The surface covered by the binder in this study is a largely nonpolar helical stretch, bordered by a short piece of strand and a polar loop. It belongs to a DUF1330 domain-containing protein from Sphingomonadales, and the binder is a helical miniprotein of 83 residues. Nothing here is measured in the laboratory, and every structure and outcome is a computed prediction.

Target sequence: MAAYFIASVTSHDDGWVADYQANVPPMVARFGGELICRSNQFERFEGEGAAPHYTVIIRFPAMADVQAFMACPDYAPFKVARIAGATSDIFAVAD

Starting binder sequence: SEEEREELIEALFRALRRKIKTLRKLKKLEKEITDKEERKAARSTKRRAKKKIKELIELLKLLGMDDSKEFKRAMKEVDEVLS

In the starting model, the binder's first helix runs from the target's loop to the end of the helical stretch. Binder Arg18 and Lys21 lie against target His12, Arg18 also meets Asp13, and Lys19 forms a salt bridge with that aspartate. Binder Thr22 hydrogen bonds to His12 and Asp13, and Lys25 to the backbone of target Ile83 and Ala86. Thr22, Lys25 and Leu26 gather around target Ala84, while Leu29 covers Ile83. From the binder's second helix, Glu38 pairs with target Lys79 and rests on Val80, and Ala41 meets Pro77 and Val80. Each trial mutates the binder and is compared with the baseline, the best design up to that point.

The first trial, E37Y, ranks higher than the starting design. Glu37, in the binder's second helix, only grazes target Pro73 and Ala76, whereas the tyrosine settles against Pro73. An aromatic ring offers a broad, flat face to the nonpolar ring of a proline, and this probably suits the site better than a carboxylate does. Tyr37 joins the baseline.

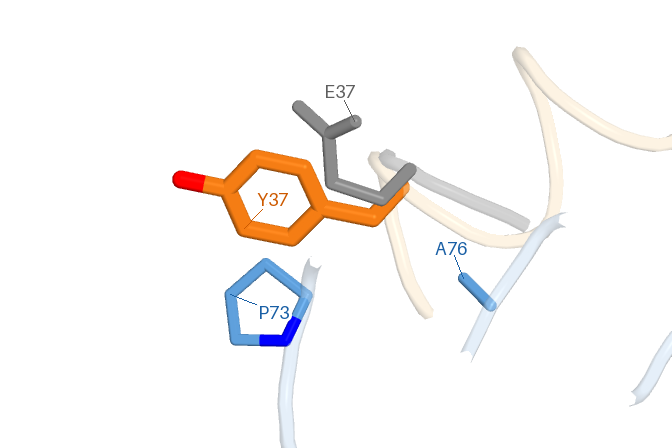
E37Y beside target Pro73 and Ala76, with the old side chain in gray, the new one in orange and the target's residues in blue. Throughout, dashed lines are the polar contacts of just the one model drawn; only those that persist from model to model count as bonds in the text.

E38K, in trial 2, is expected to reduce affinity sharply. Binder Glu38 lies along target Lys79 and Val80 and forms a salt bridge with the lysine; the variant cannot be placed reliably on the target. The likely cause is the reversal of charge, which replaces an attractive pair with neighboring positive groups. Glu38 stays.

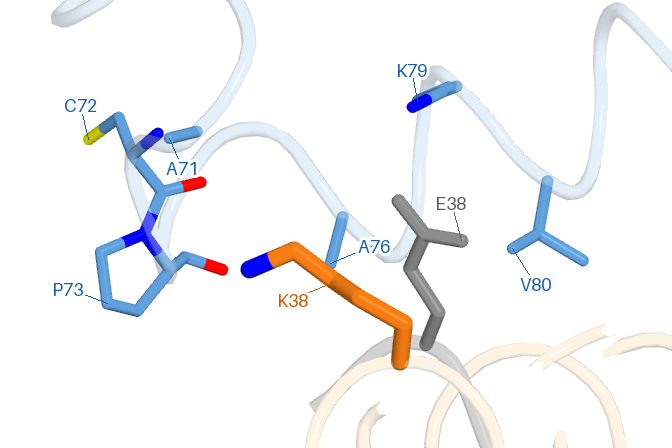
E38K laid onto the earlier design's pose, near target Ala76, Lys79 and Val80.

In trial 3, L26A is predicted to be beneficial. Leu26, in the first helix, presses on target Ala84, and the alanine makes only slight contact there, but binder Leu29 now reaches Ala84 as well as Ile83. Removing bulk may let the helix seat more comfortably, with a neighbor supplying the nonpolar cover. Ala26 is carried forward.

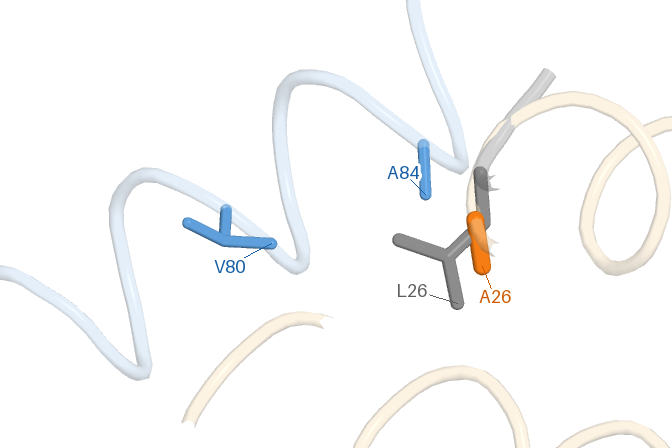
L26A with target Val80 and Ala84.

The T22S variant of trial 4 is expected to be a weaker binder. Serine preserves the hydrogen bonds from this position to target His12 and Asp13 but gives up the contact with Ala84. Since the two side chains differ by a methyl group, that small piece of nonpolar surface appears to matter in its own right. Threonine is retained.

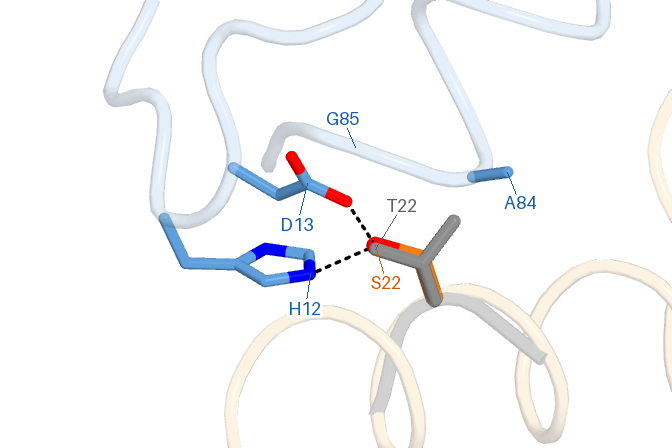
T22S among target His12, Asp13, Ala84 and Gly85.

Trial 5 introduces D79K, which is predicted to be neutral. This position in the binder's third helix has no lasting contact with the target as either aspartate or lysine, which probably explains why a charge reversal is tolerated. The baseline is unchanged.

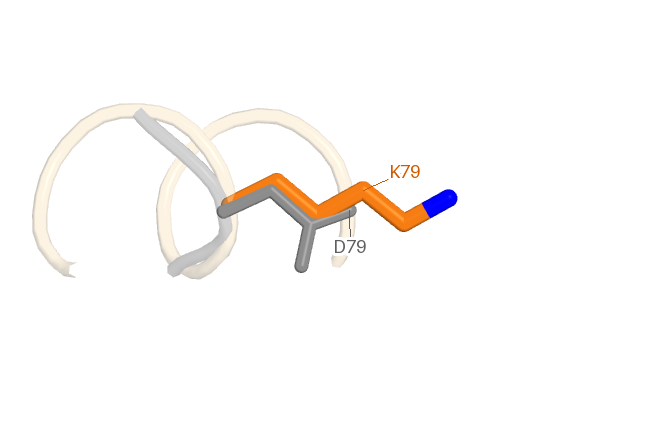
D79K, with no target residue near enough to be drawn.

With T22K in trial 6, the design ranks much lower. The baseline threonine bridges target His12, Asp13 and Ala84, while the lysine variant yields no dependable model of the complex. A positive charge near Asp13 might seem attractive, but a long side chain probably cannot fit where a short, branched one both hydrogen bonds and fills space. The mutation is discarded.

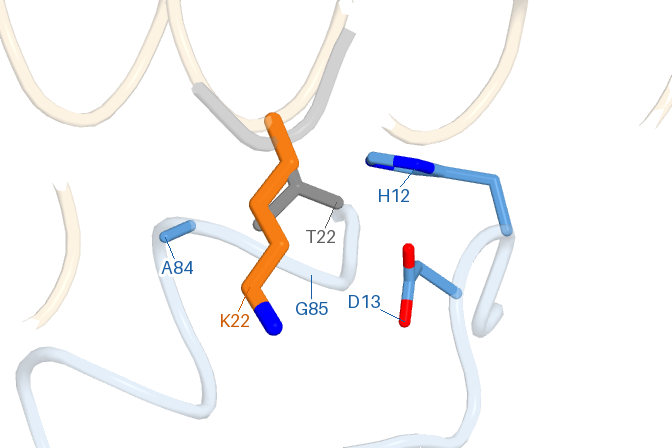
T22K with target His12, Asp13, Ala84 and Gly85.

A26G, tested in trial 7, is expected to reduce affinity. Alanine and glycine both just brush target Ala84, so the contacts do not account for the difference. Glycine's flexibility may destabilize the binder's first helix, leaving alanine as a compromise that avoids the bulk of leucine while still favoring helical structure. Ala26 remains.

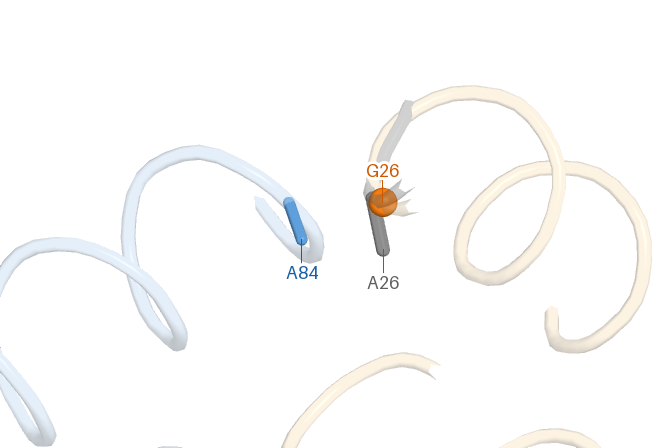
A26G next to target Ala84.

Trial 8 combines K19Y with A42V and is predicted to be strongly deleterious. Binder Tyr19 still lies against target Asp13, but the salt bridge made by the lysine is gone. In the second helix, Val42 meets target Val80 more fully than the alanine does, and binder Leu29 shifts from Ala84 to Val80. The lost charge pair is a plausible cause, although this trial alone cannot separate it from the rearranged nonpolar contacts. Neither mutation is kept.

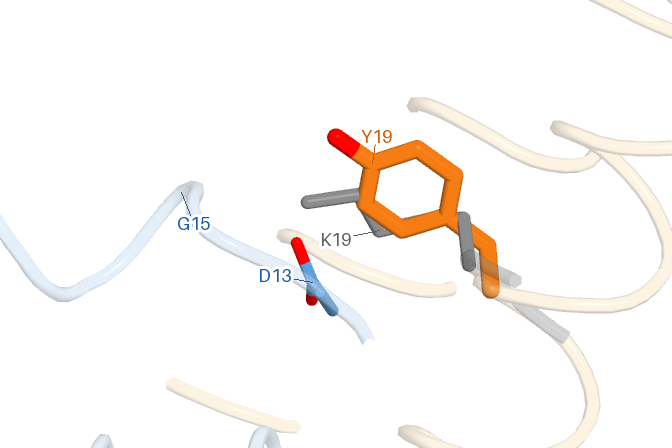
K19Y with target Asp13 and Gly15.

L29E and E38S, made together in trial 9, are expected to give a far weaker binder. In the baseline, Leu29 covers target Ile83 and Ala84, and Glu38 engages Lys79 and Val80; the variant has no trustworthy placement. One mutation brings a charge to a nonpolar patch and the other removes the partner of Lys79, so either or both could be responsible. The pair is rejected.

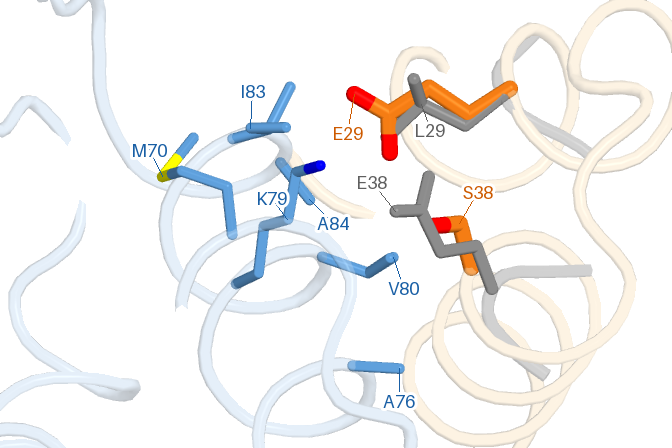
L29E and E38S laid onto the earlier design's pose, facing target Lys79, Val80, Ile83 and Ala84.

In trial 10, the combination of R18G and K31R is expected to enhance affinity. Both lie in the binder's first helix. By this stage Arg18 only skims target His12 and Asp13, as does the glycine that replaces it, and position 31 makes no persistent contact as lysine or arginine. The contacts leave the gain unexplained, and it cannot be assigned to either mutation. Both enter the baseline.

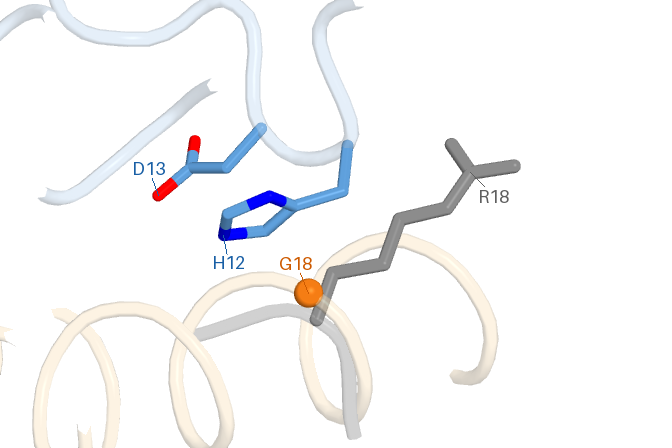
R18G near target His12 and Asp13.

M65Q leaves the ranking essentially unchanged in trial 11. The residue sits in a binder loop and does not engage the target before or after, so the greater polarity of glutamine has little opportunity to affect the interface. Met65 is kept.

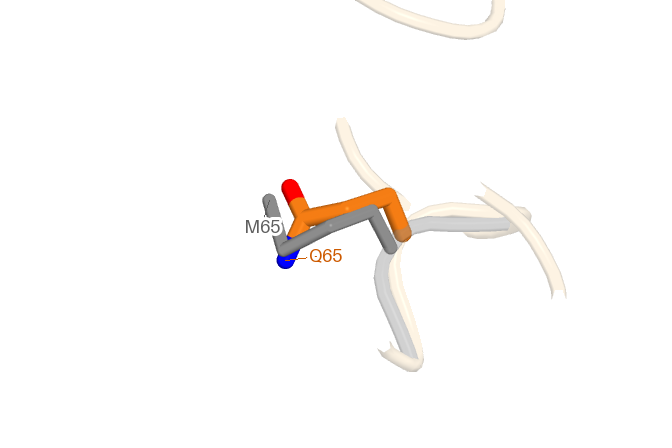
M65Q, with no target residue within drawing range.

Trial 12 pairs K21R with R48K, and the result is predicted to be neutral. Binder Arg21 maintains the lysine's contact with target His12 and adds a hydrogen bond to Thr87 in the strand. In the second helix, Lys48 loses the faint contact that arginine makes with target Ala81. These effects could be small or could offset each other, and neither mutation is adopted.

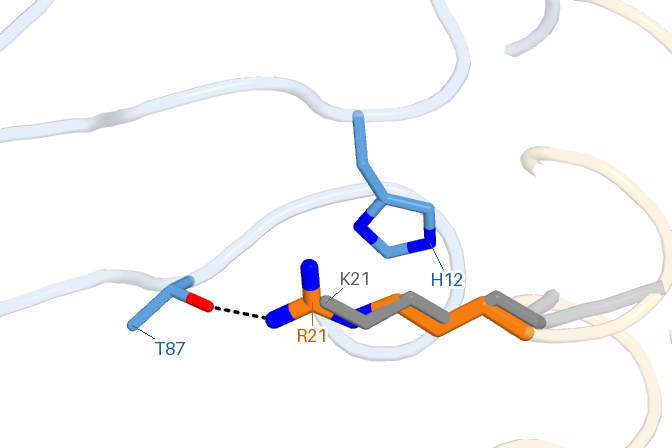
K21R with target His12 and Thr87.

On its own, in trial 13, R48K also ranks level with the baseline. The marginal contact with target Ala81 again disappears, which suggests that it contributes little and that the preceding result conceals no substantial trade-off. Arg48 stays in place.

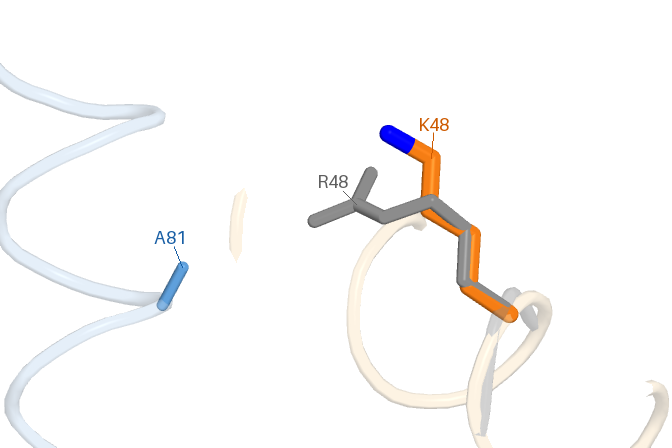
R48K near target Ala81.

No appreciable change in affinity is expected from R14K in trial 14. The mutation conserves a positive charge at a position in the first helix where neither side chain holds a contact with the target. It is not taken forward.

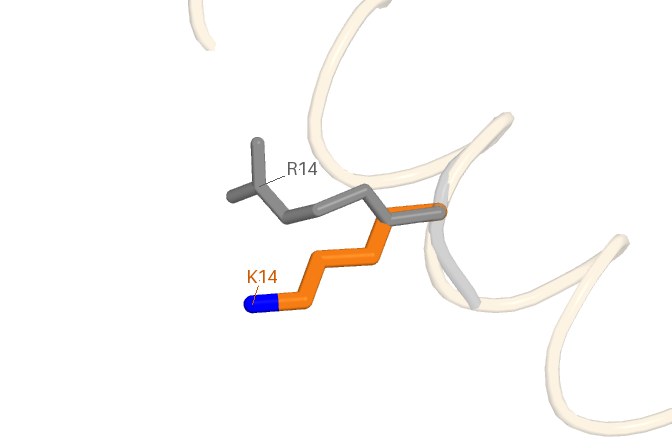
R14K, with no target residue close enough to appear.

The Y37F variant of trial 15 is expected to bind about as well as the baseline. Phenylalanine rests on target Pro73 just as tyrosine does. The hydroxyl group thus seems dispensable, supporting the inference that the advantage over glutamate comes from the aromatic ring. Tyr37 is retained.

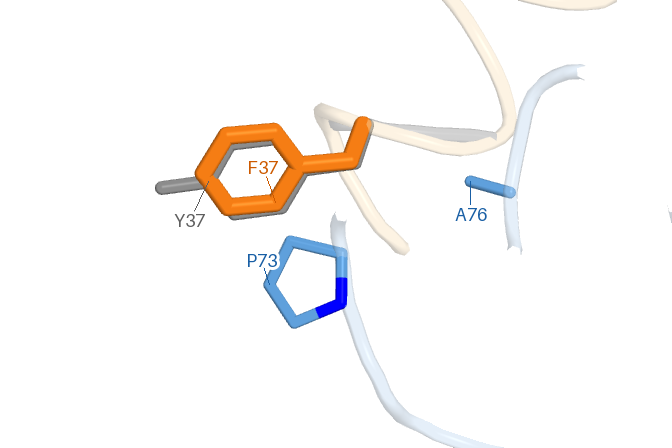
Y37F beside target Pro73 and Ala76.

Trial 16 tests K21R alone, and it is predicted to be neutral. Arginine lies against target His12 as lysine does, but the hydrogen bond to Thr87 seen in trial 12 does not recur. That bond appears incidental, and either long, basic side chain serves here. The baseline keeps Lys21.

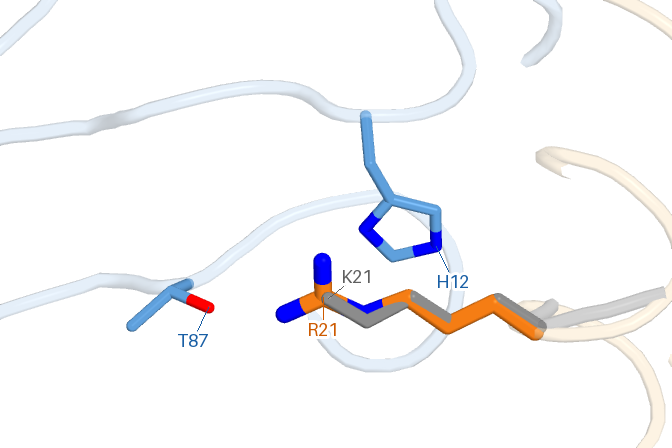
K21R alongside target His12 and Thr87.

E7Q, in trial 17, ranks neither higher nor lower to any meaningful degree. It removes a negative charge early in the binder's first helix, where neither glutamate nor glutamine has a stable contact with the target. Glu7 remains.

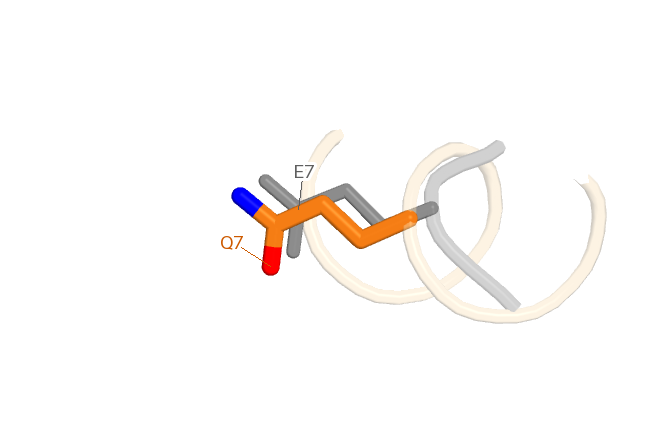
E7Q, with no target residue in the immediate vicinity.

In trial 18, K19Y by itself is expected to reduce affinity greatly. The tyrosine stays against target Asp13 and even hydrogen bonds to it, and binder Ala41 gains a contact with Pro77, but the salt bridge is lost. A neutral hydrogen bond is apparently a poor substitute for the charge pair, although the ring's bulk may also contribute. K19Y could therefore be enough to explain trial 8, leaving the effect of A42V unresolved. Lys19 is kept.

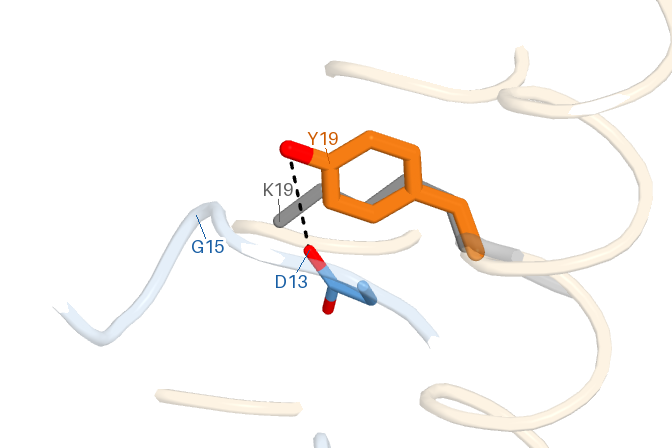
K19Y alongside target Asp13 and Gly15.

Y37H together with A41V, in trial 19, ranks far below the baseline. Binder His37 only glances off target Pro73, Ala76 and Pro77, in place of the tyrosine's firm contact with Pro73. Val41 touches Pro77 in addition to Val80, while binder Glu38 no longer lies closely along target Lys79. The smaller, more polar ring may cover the proline poorly, or the branched valine may push the second helix out of position; the two effects are not separated. Both mutations are dropped.

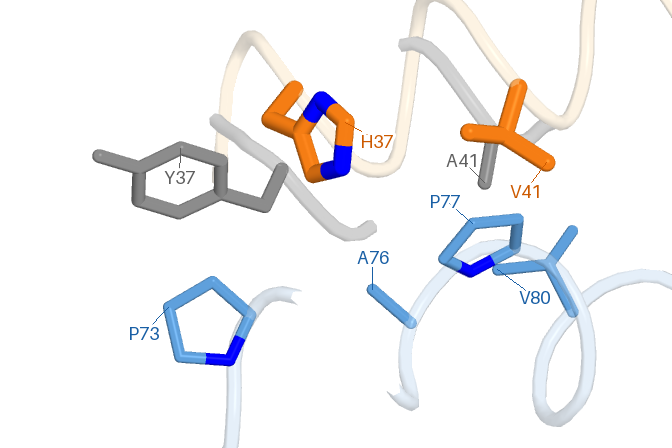
Y37H and A41V with target Pro73, Ala76, Pro77 and Val80.

The best design overall is the baseline established in trial 10, carrying R18G, L26A, K31R and E37Y. It ranks far higher than the starting design, and its interface is predicted with confidence.

Final binder sequence: SEEEREELIEALFRALRGKIKTLRKAKKLEREITDKYERKAARSTKRRAKKKIKELIELLKLLGMDDSKEFKRAMKEVDEVLS

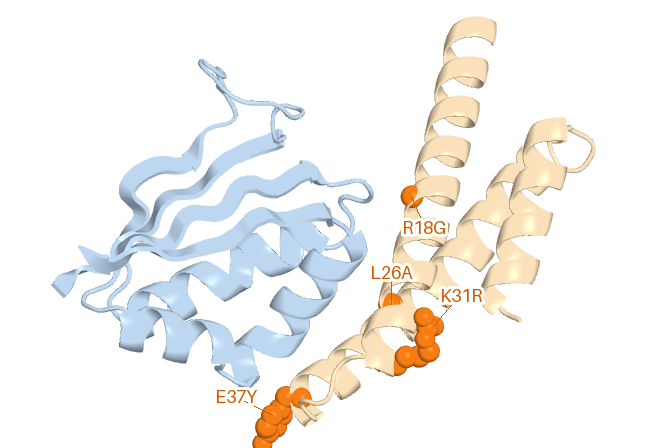
The final complex, with the target in pale blue, the binder in pale orange and the side chains that differ from the start as orange spheres.

Taken together, the predictions favor a binder that complements the charge at each end of the site: lysine at position 19 for target Asp13, and glutamate at position 38 for target Lys79, where it also meets Ala76 and Val80. Between them, position 22 is best served by threonine, which combines hydrogen bonds to His12 and Asp13 with nonpolar contact at Ala84. Lysine or arginine suits position 21 against His12. Binder Lys25 bonds to the target backbone at Ile83 and Ala86, though its importance is untested.

Along the target's helical surface, the predictions favor nonpolar side chains of well-matched size: tyrosine or phenylalanine at position 37 over Pro73, and alanine rather than leucine or glycine at position 26 near Ala84. Leu29 over Ile83 and Ala84, and Ala41 against Val80, complete this cover, but both are varied only alongside another mutation, so the case for them is less direct. The changes to avoid are reversing the charge at position 38, replacing Lys19 with tyrosine, and either trimming or lengthening Thr22. Added contacts near Val80 are no assurance of improvement, and the single substitutions tried away from the interface leave predicted affinity much as it is.